Nanobody replacements at a strand edge of PRTRC system protein E

The site on PRTRC system protein E, from a Candidatus Competibacteraceae bacterium, poses a mixed chemical problem. A strand offers backbone groups for hydrogen bonding, while the surface between it and the neighbouring helices interleaves nonpolar side chains with charges of both signs. All structures and binding outcomes here come from computation rather than experiment.

Target sequence: MSLLRDLAACLGVGERLRLELHVEDEDAGVLTLLAQPLLPAAPAGQDADAQRLRAALAHPVCLRGTPEQLDAEGSATLQRYAEQRRALHTAATELAALDTAIQQAQQTVREKRQKATAAPPKPATDPPAPTPAPTDNPDSLF

Starting nanobody: QVQLQESGGGLVQPGGSLRLSCAASGTVLRLADGGWYRQAPGKERELVASIDWEGDTNYAESVEGRFTISRDNVKNTLYLQMNSLKPEDTAMYYCRDMLFGSWGQGTQVTVSS

Modelled complex:
């Protein structure tokens, strides 16, 4: 089992990993290993869900033990951490795809409203209720 | 797997104090990010206090100034010092590892006259 392979598996493309290793107890040979992900710069205009996913991706893992304990037992913890980070990256990709689809749908609605506003006035009716479709407000694909 | 065991609950009169402990075992994972939650019967589990890997703490408004979260990295143990206890603090208290989301079994705190 290679600790470097486990650490490398924690990272996605464009991410860096800062490692801090220090001696906790010289007599017992106990070390602390902190692995801190460093993410690429955030895109402008992220919503709260994207910010939460990004914060979760930045969460470090900290291990404590003798070199022998870390070599023997650290792999399972790091593999679980890597699995968690992969799931977060998948969720972030899916959120970005949904945001793109929502933006395109909203643009289409705006364009249709501009076209409808240029048409001759209709007889007095209430402003159109949104059709019972997930088009307008709260009319996201969610 | 992180094994979390809470202790220190019990019956106490209003105005009293208790100290809860949460020992993490069975892992090289240091409990660097941890929290205490509580759940009263018929209510949803709520965050009471948290501490992160840098030592920054957050508290629910209802307990701020009365409760203190702390950590002992040598013992890999999370603490909740509860002072000035009120009947509304009565609940099952749970420790949580915030990295992986593991829960302890809980310890009962009952505040009654």
């Amino acid at each position: 089992m290679s600790l470097l392979r486990d650490l490398a598996a924690c990272l996605g493309v464009g991410e860096r990993l800062r490692l801090e290793l220090h001696v906790e107890d010289e007599d017992a040979g106990v070390l602390t290993l902190l692995a801190q992900p460093l993410l690429p710069a955030a895109p402008a205009g992220q919503d709260a869900d994207a910010q939460r996913l990004r914060a979760a991706l930045a969460h470090p893992v900290c291990l404590r033990g003798t070199p022998e304990q870390l070599d023997a037992e650290g792999s399972a913890t790091l593999q679980r951490y890597a699995e968690q980070r992969r799931a977060l990256h998948t969720a972030a990709t899916e959120l970005a795809a949904l945001d793109t689809a929502i933006q395109q749908a909203q643009q289409t609605v705006r364009e249709k409203r501009q076209k409808a506003t240029a048409a001759p006035p209709k007889p007095a009716t209430d402003p159109p209720a949104p059709t019972p479709a997930p088009t307008d407000n709260p009319d996201s694909l969610f | 797997q992180v094994q979390l065991q809470e202790s220190g609950g019990g019956l106490v009169q209003p105005g009293g104090s208790l100290r809860l402990s949460c020992a993490a075992s069975g892992t090289v994972l240091r409990l660097a990010d941890g929290g205490w939650y509580r759940q009263a019967p018929g209510k949803e589990r709520e965050l009471v206090a948290s501490i992160d890997w840098e030592g920054d703490t957050n508290y629910a408004e209802s307990v701020e100034g009365r409760f203190t979260i702390s950590r002992d990295n040598v013992k890999n143990t999370l603490y909740l010092q509860m002072n000035s206890l009120k009947p509304e603090d009565t609940a099952m208290y749970y420790c949580r590892d915030m990295l992986f989301g593991s829960w302890g079994q809980g310890t009962q705190v009952t505040v009654s006259s």

Numbering runs sequentially along each chain, not by an antibody scheme. Every replacement is in the binder, and each mutant is built from and compared with the best design so far.

Mutant 1. Arg30→Ile replaces a CDR1 arginine that forms a salt bridge with target Glu24, lies against Cys62 and Arg64, and pairs its backbone with Cys62. In this binder, the replacement boosts predicted binding and is kept. Isoleucine gives up the salt bridge, preserves the other contacts and adds target Leu63, while binder Val74 reaches target Arg64. A compact nonpolar group probably suits this strand better than a second positive charge.

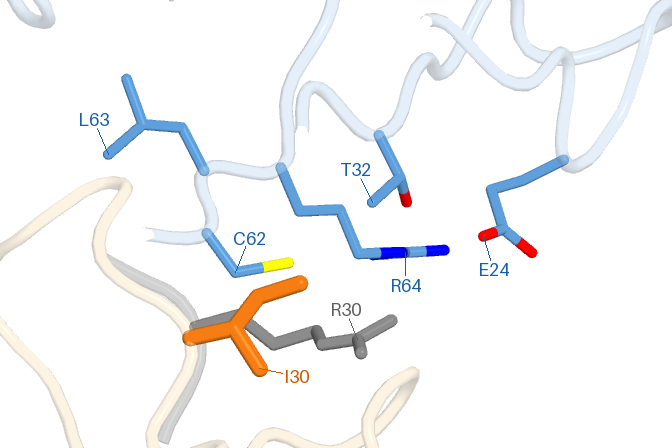
Arg30→Ile, with the old side chain gray, the new one orange, and target residues including Glu24, Cys62, Leu63 and Arg64 blue. Dashes in these pictures mark polar contacts in a single prediction; a bond that most other predictions lack is treated as absent in the text.

Mutant 2. Thr27→Val, Met98→Arg and Phe100→Gln come together. The threonine only grazes target Thr77 and the methionine His59, whereas the CDR3 phenylalanine rests on helical Thr77, Arg80, Tyr81 and Gln84. Placed in the best design so far, the trio shifts predicted binding very unfavorably. No reliable pose emerges. Losing the ring is a plausible cause, but the three effects cannot be separated.

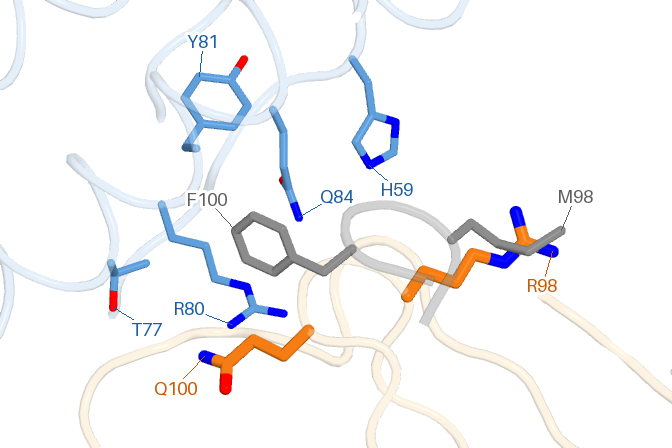
Phe100→Gln and Met98→Arg with target His59, Thr77, Arg80, Tyr81 and Gln84.

Mutant 3. Ile30→Lys, Asp33→Pro and Leu99→Ile alter, respectively, the strand contact, a hydrogen bond to target His59, and CDR3 packing against target His59, Val61 and Tyr81. What happens to modelled binding is that it drops steeply. The complex is too uncertain to read, and added charge, a constrained backbone or altered branching could each contribute.

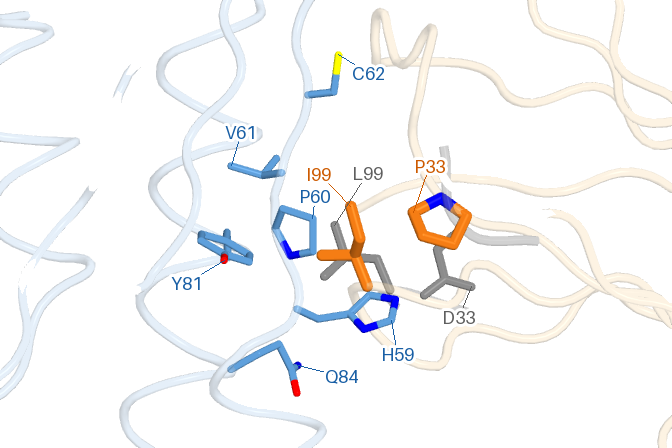
Leu99→Ile and Asp33→Pro with target His59, Pro60, Val61 and Tyr81.

Mutant 4. Val28→Pro changes a CDR1 residue that nestles among target Leu63, Gln69, Leu70 and Glu73 and hydrogen-bonds, backbone to backbone, with Arg64. With proline in place, predicted binding falls sharply, leaving no trustworthy pose. Proline lacks an amide hydrogen and restricts the backbone, so it may disrupt pairing with the strand.

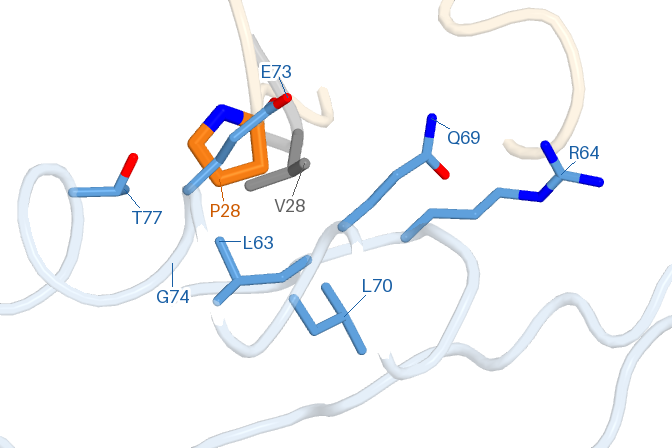
Val28→Pro, overlaid on the earlier pose, with target Leu63, Arg64, Leu70 and Glu73.

Mutant 5. Val28→Trp, Leu99→Thr and Phe100→Trp change that same valine and both CDR3 residues touching target Tyr81. This sequence is predicted to bind far more loosely and cannot be placed with confidence. The tryptophans may be too bulky, or the threonine too polar, but none is tested alone.

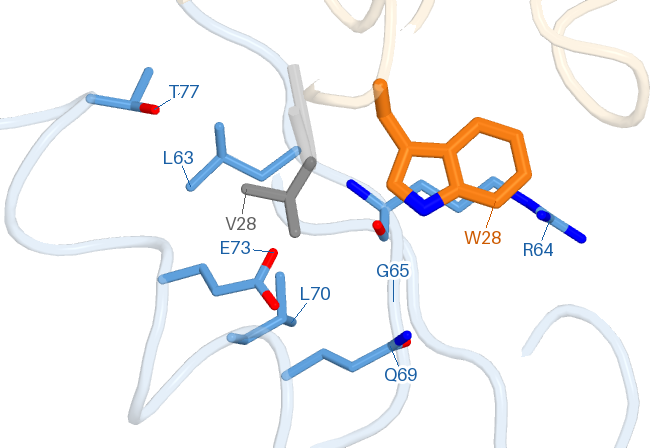
Val28→Trp, overlaid on the earlier pose, with target Leu63, Arg64, Gln69, Leu70 and Glu73.

Mutant 6. Phe100→Leu puts an aliphatic group where the ring spans target Thr77, Arg80, Tyr81 and Gln84. With it, the binder is expected to bind less tightly. Leucine retains Arg80 and Tyr81 and makes a backbone hydrogen bond to Arg80, but misses the other two residues. Binder Leu99 also loses its backbone bond to target Gln84. Leucine apparently covers too little of the helix.

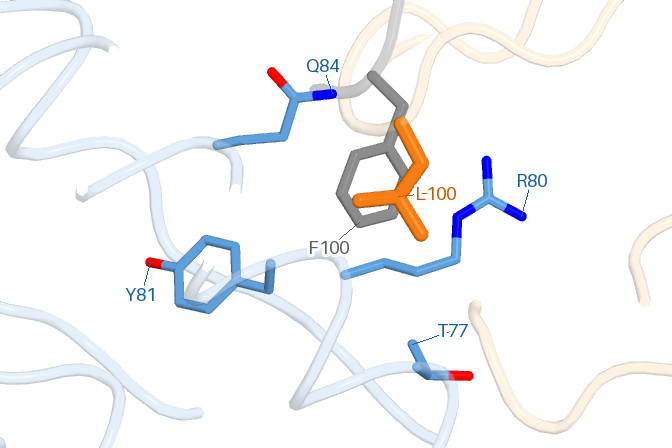
Phe100→Leu with target Thr77, Arg80, Tyr81 and Gln84.

Mutant 7. Asp33→Ser shortens the CDR1 side chain that touches and hydrogen-bonds to target His59. In this binder, serine improves predicted binding and is carried forward. Both interactions persist, and binder Val74 leaves target Arg64, so the contacts do not explain the gain. A neutral hydroxyl may cost less to shield from water than a carboxylate.

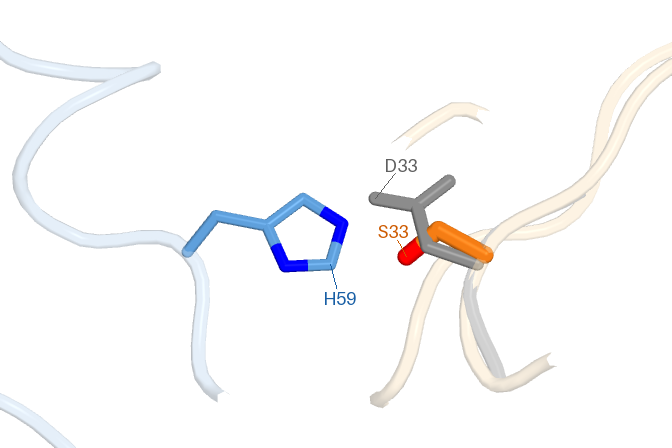
Asp33→Ser with target His59.

Mutant 8. Leu29→Tyr enlarges a CDR1 residue that only brushes target Val61, Cys62, Leu63 and Thr77. Introduced into the best design so far, it shifts computed binding favorably and is kept. Tyrosine settles against Val61 and Thr77, probably filling space between strand and helix, and binder Val74 regains target Arg64.

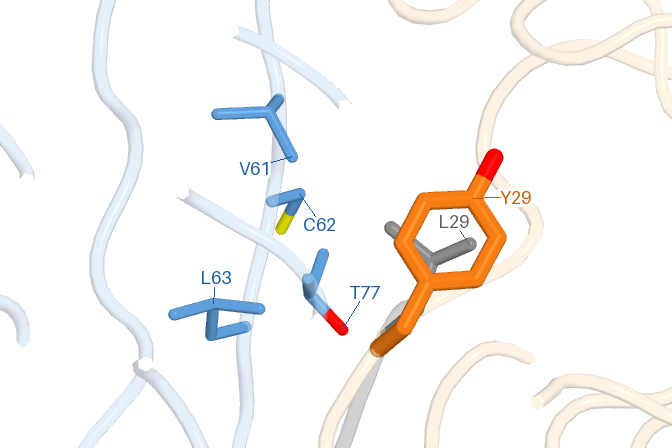
Leu29→Tyr with target Val61, Cys62, Leu63 and Thr77.

Mutant 9. Phe100→Glu substitutes an acid for the ring lying along target Thr77, Arg80, Tyr81 and Gln84. Predicted binding goes down a long way. Glutamate forms a salt bridge with Arg80, but the packing disappears and the binder shifts. One ion pair seems a poor exchange for a broad nonpolar contact.

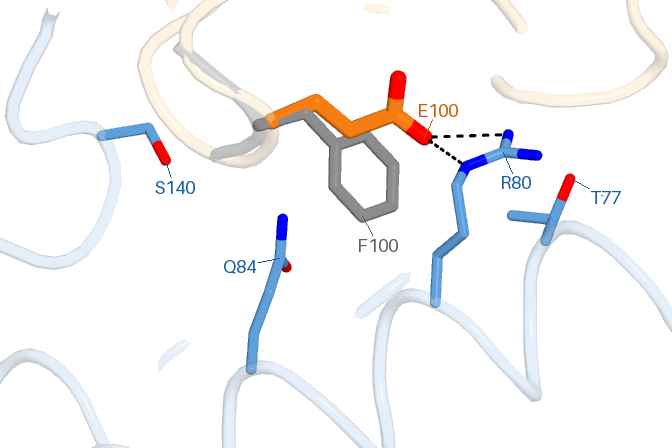
Phe100→Glu, with the earlier binder overlaid on the mutant's pose, beside target Thr77, Arg80, Gln84 and Ser140.

Mutant 10. Glu54→Arg reverses a CDR2 charge that has no persistent target contact. With arginine in place, predicted binding stays about level, and the replacement is not adopted. Arginine finds no steady partner either, which probably explains the indifference.

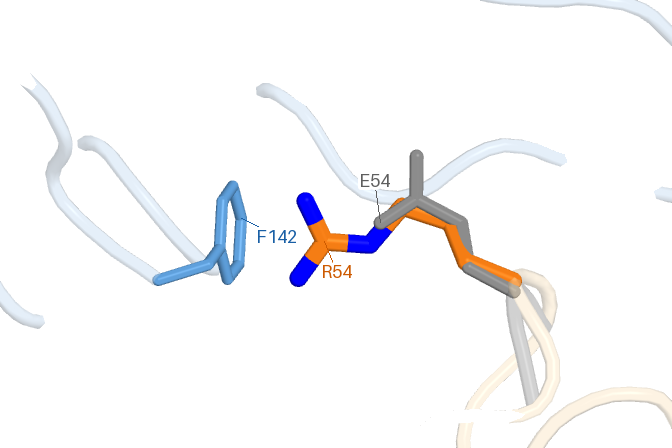
Glu54→Arg with target Phe142.

Mutant 11. Leu31→Ile moves the branch point of a CDR1 side chain that makes no lasting contact. This sequence is predicted to bind about as tightly, so leucine stays. Isoleucine likewise remains off the target, and binder Phe100 loses its contact with target Gln84 at no evident cost.

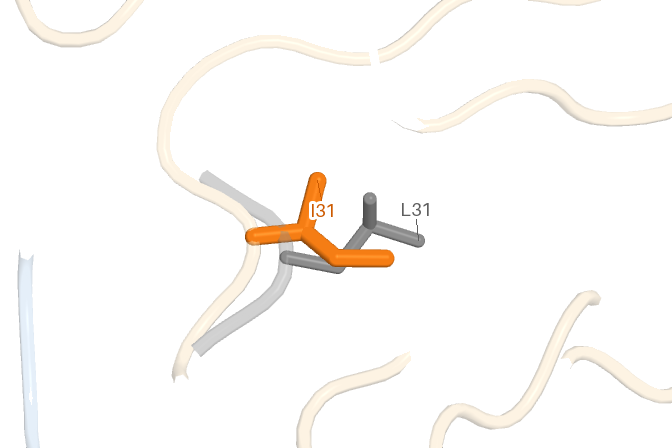
Leu31→Ile, with no target residue near enough to draw.

Mutant 12. Tyr29→Leu, Leu31→Ile and Ala32→Leu rework CDR1, where the tyrosine contacts target Val61 and Thr77, the leucine has no steady partner, and the alanine skims Cys62. With all three, the binder is expected to bind more tightly, and all are kept. Binder Leu29 again makes only glancing contacts, but Leu32 presses on target Cys62. Binder Val28 and Asn73 gain interactions with target Arg64, and binder Trp53 with target Ala58, while binder Ile30 and Val74 lose packing against target Leu63 and Arg64, respectively. The loop may seat better overall, but the gain belongs to the combination.

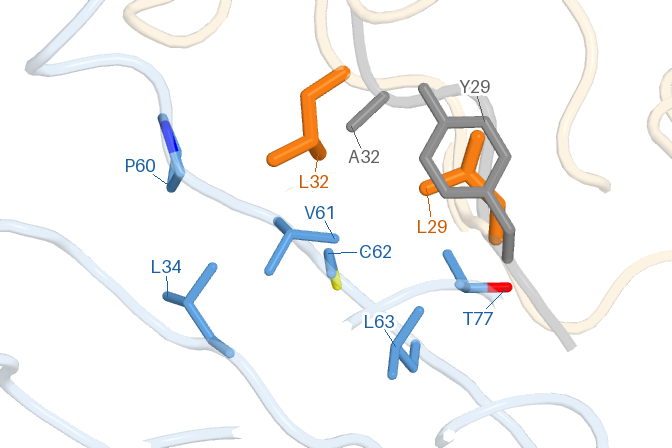
Tyr29→Leu and Ala32→Leu with target Leu34, Val61, Cys62 and Thr77.

Mutant 13. Ile30→Arg restores the original residue where isoleucine lies against target Cys62 and Arg64. In this binder, it reduces predicted binding. Backbone pairing with Cys62 survives, but the arginine sits close to target Arg64, which loses hydrogen bonds to the backbones of framework Asn73 and Val74. Charge repulsion is the likely reason, consistent with mutant 1.

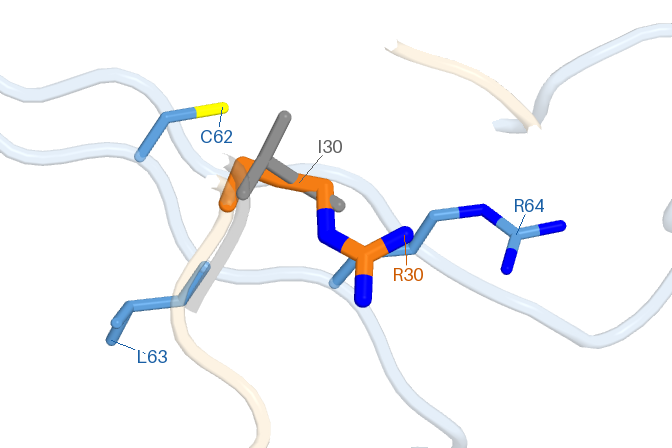
Ile30→Arg with target Cys62, Leu63 and Arg64.

Mutant 14. Val28→Ile, Ile30→Arg and Trp53→Phe alter both strand-pairing residues and the CDR2 ring covering target Gln36, Ala58, His59 and Pro60. In the best design so far, they shift modelled binding unfavorably. Ile28 loses packing against target Arg64 and Gln69, Arg30 again approaches a like charge, and Phe53 misses target Gln36. The arginine alone is unfavorable, so the roles of the other two remain unclear.

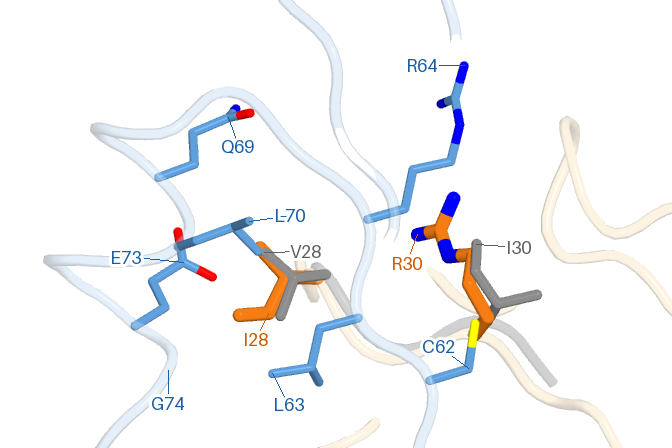
Val28→Ile and Ile30→Arg with target Cys62, Leu63, Arg64, Gln69 and Glu73.

Mutant 15. Trp53→Leu removes the ring system stretching from target Gln36 across Ala58, His59 and Pro60. Predicted binding goes down. Leucine reaches only His59 and Pro60, and binder Ser33 loses its packing against target His59, suggesting that this patch needs a broad side chain.

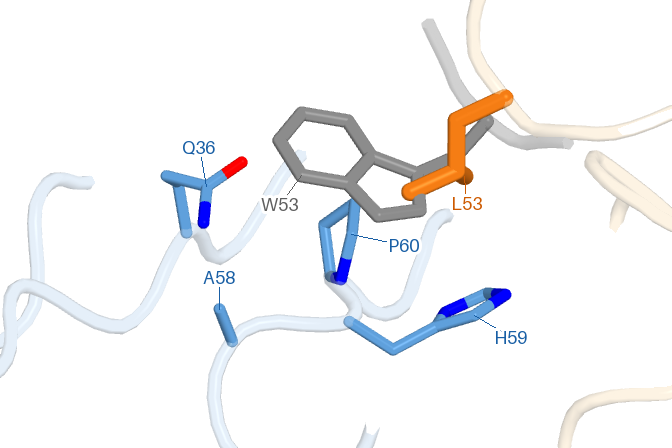
Trp53→Leu with target Gln36, Ala58, His59 and Pro60.

The best design overall is mutant 12, which differs from the start by Arg30→Ile, Leu31→Ile, Ala32→Leu and Asp33→Ser. Its interface is confidently modelled, and its predicted binding is far better than the starting nanobody's.

Final sequence: QVQLQESGGGLVQPGGSLRLSCAASGTVLIILSGGWYRQAPGKERELVASIDWEGDTNYAESVEGRFTISRDNVKNTLYLQMNSLKPEDTAMYYCRDMLFGSWGQGTQVTVSS

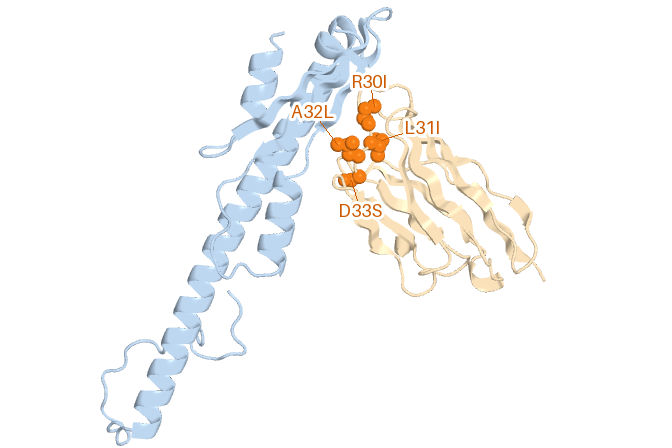
The final complex, with the target pale blue, the binder pale orange and side chains that differ from the start as orange spheres.

The predictions favor a binder whose CDR1 pairs with the target strand, Val28 with target Arg64 and Ile30 with target Cys62, using compact nonpolar side chains. They favor a small neutral hydrogen-bonding residue at 33 beside target His59, tryptophan at 53 across the target loop, and phenylalanine at 100 along the helix. Binder Leu32 and Leu99 add nonpolar packing, although neither is tested alone. Tyrosine at 29 helps in one setting but is dispensable, and positions 31 and 54 tolerate the replacements tried. The predictions argue against proline at 28, positive charge at 30, and trading the rings at 53 or 100 for smaller side chains, even when a salt bridge comes in return.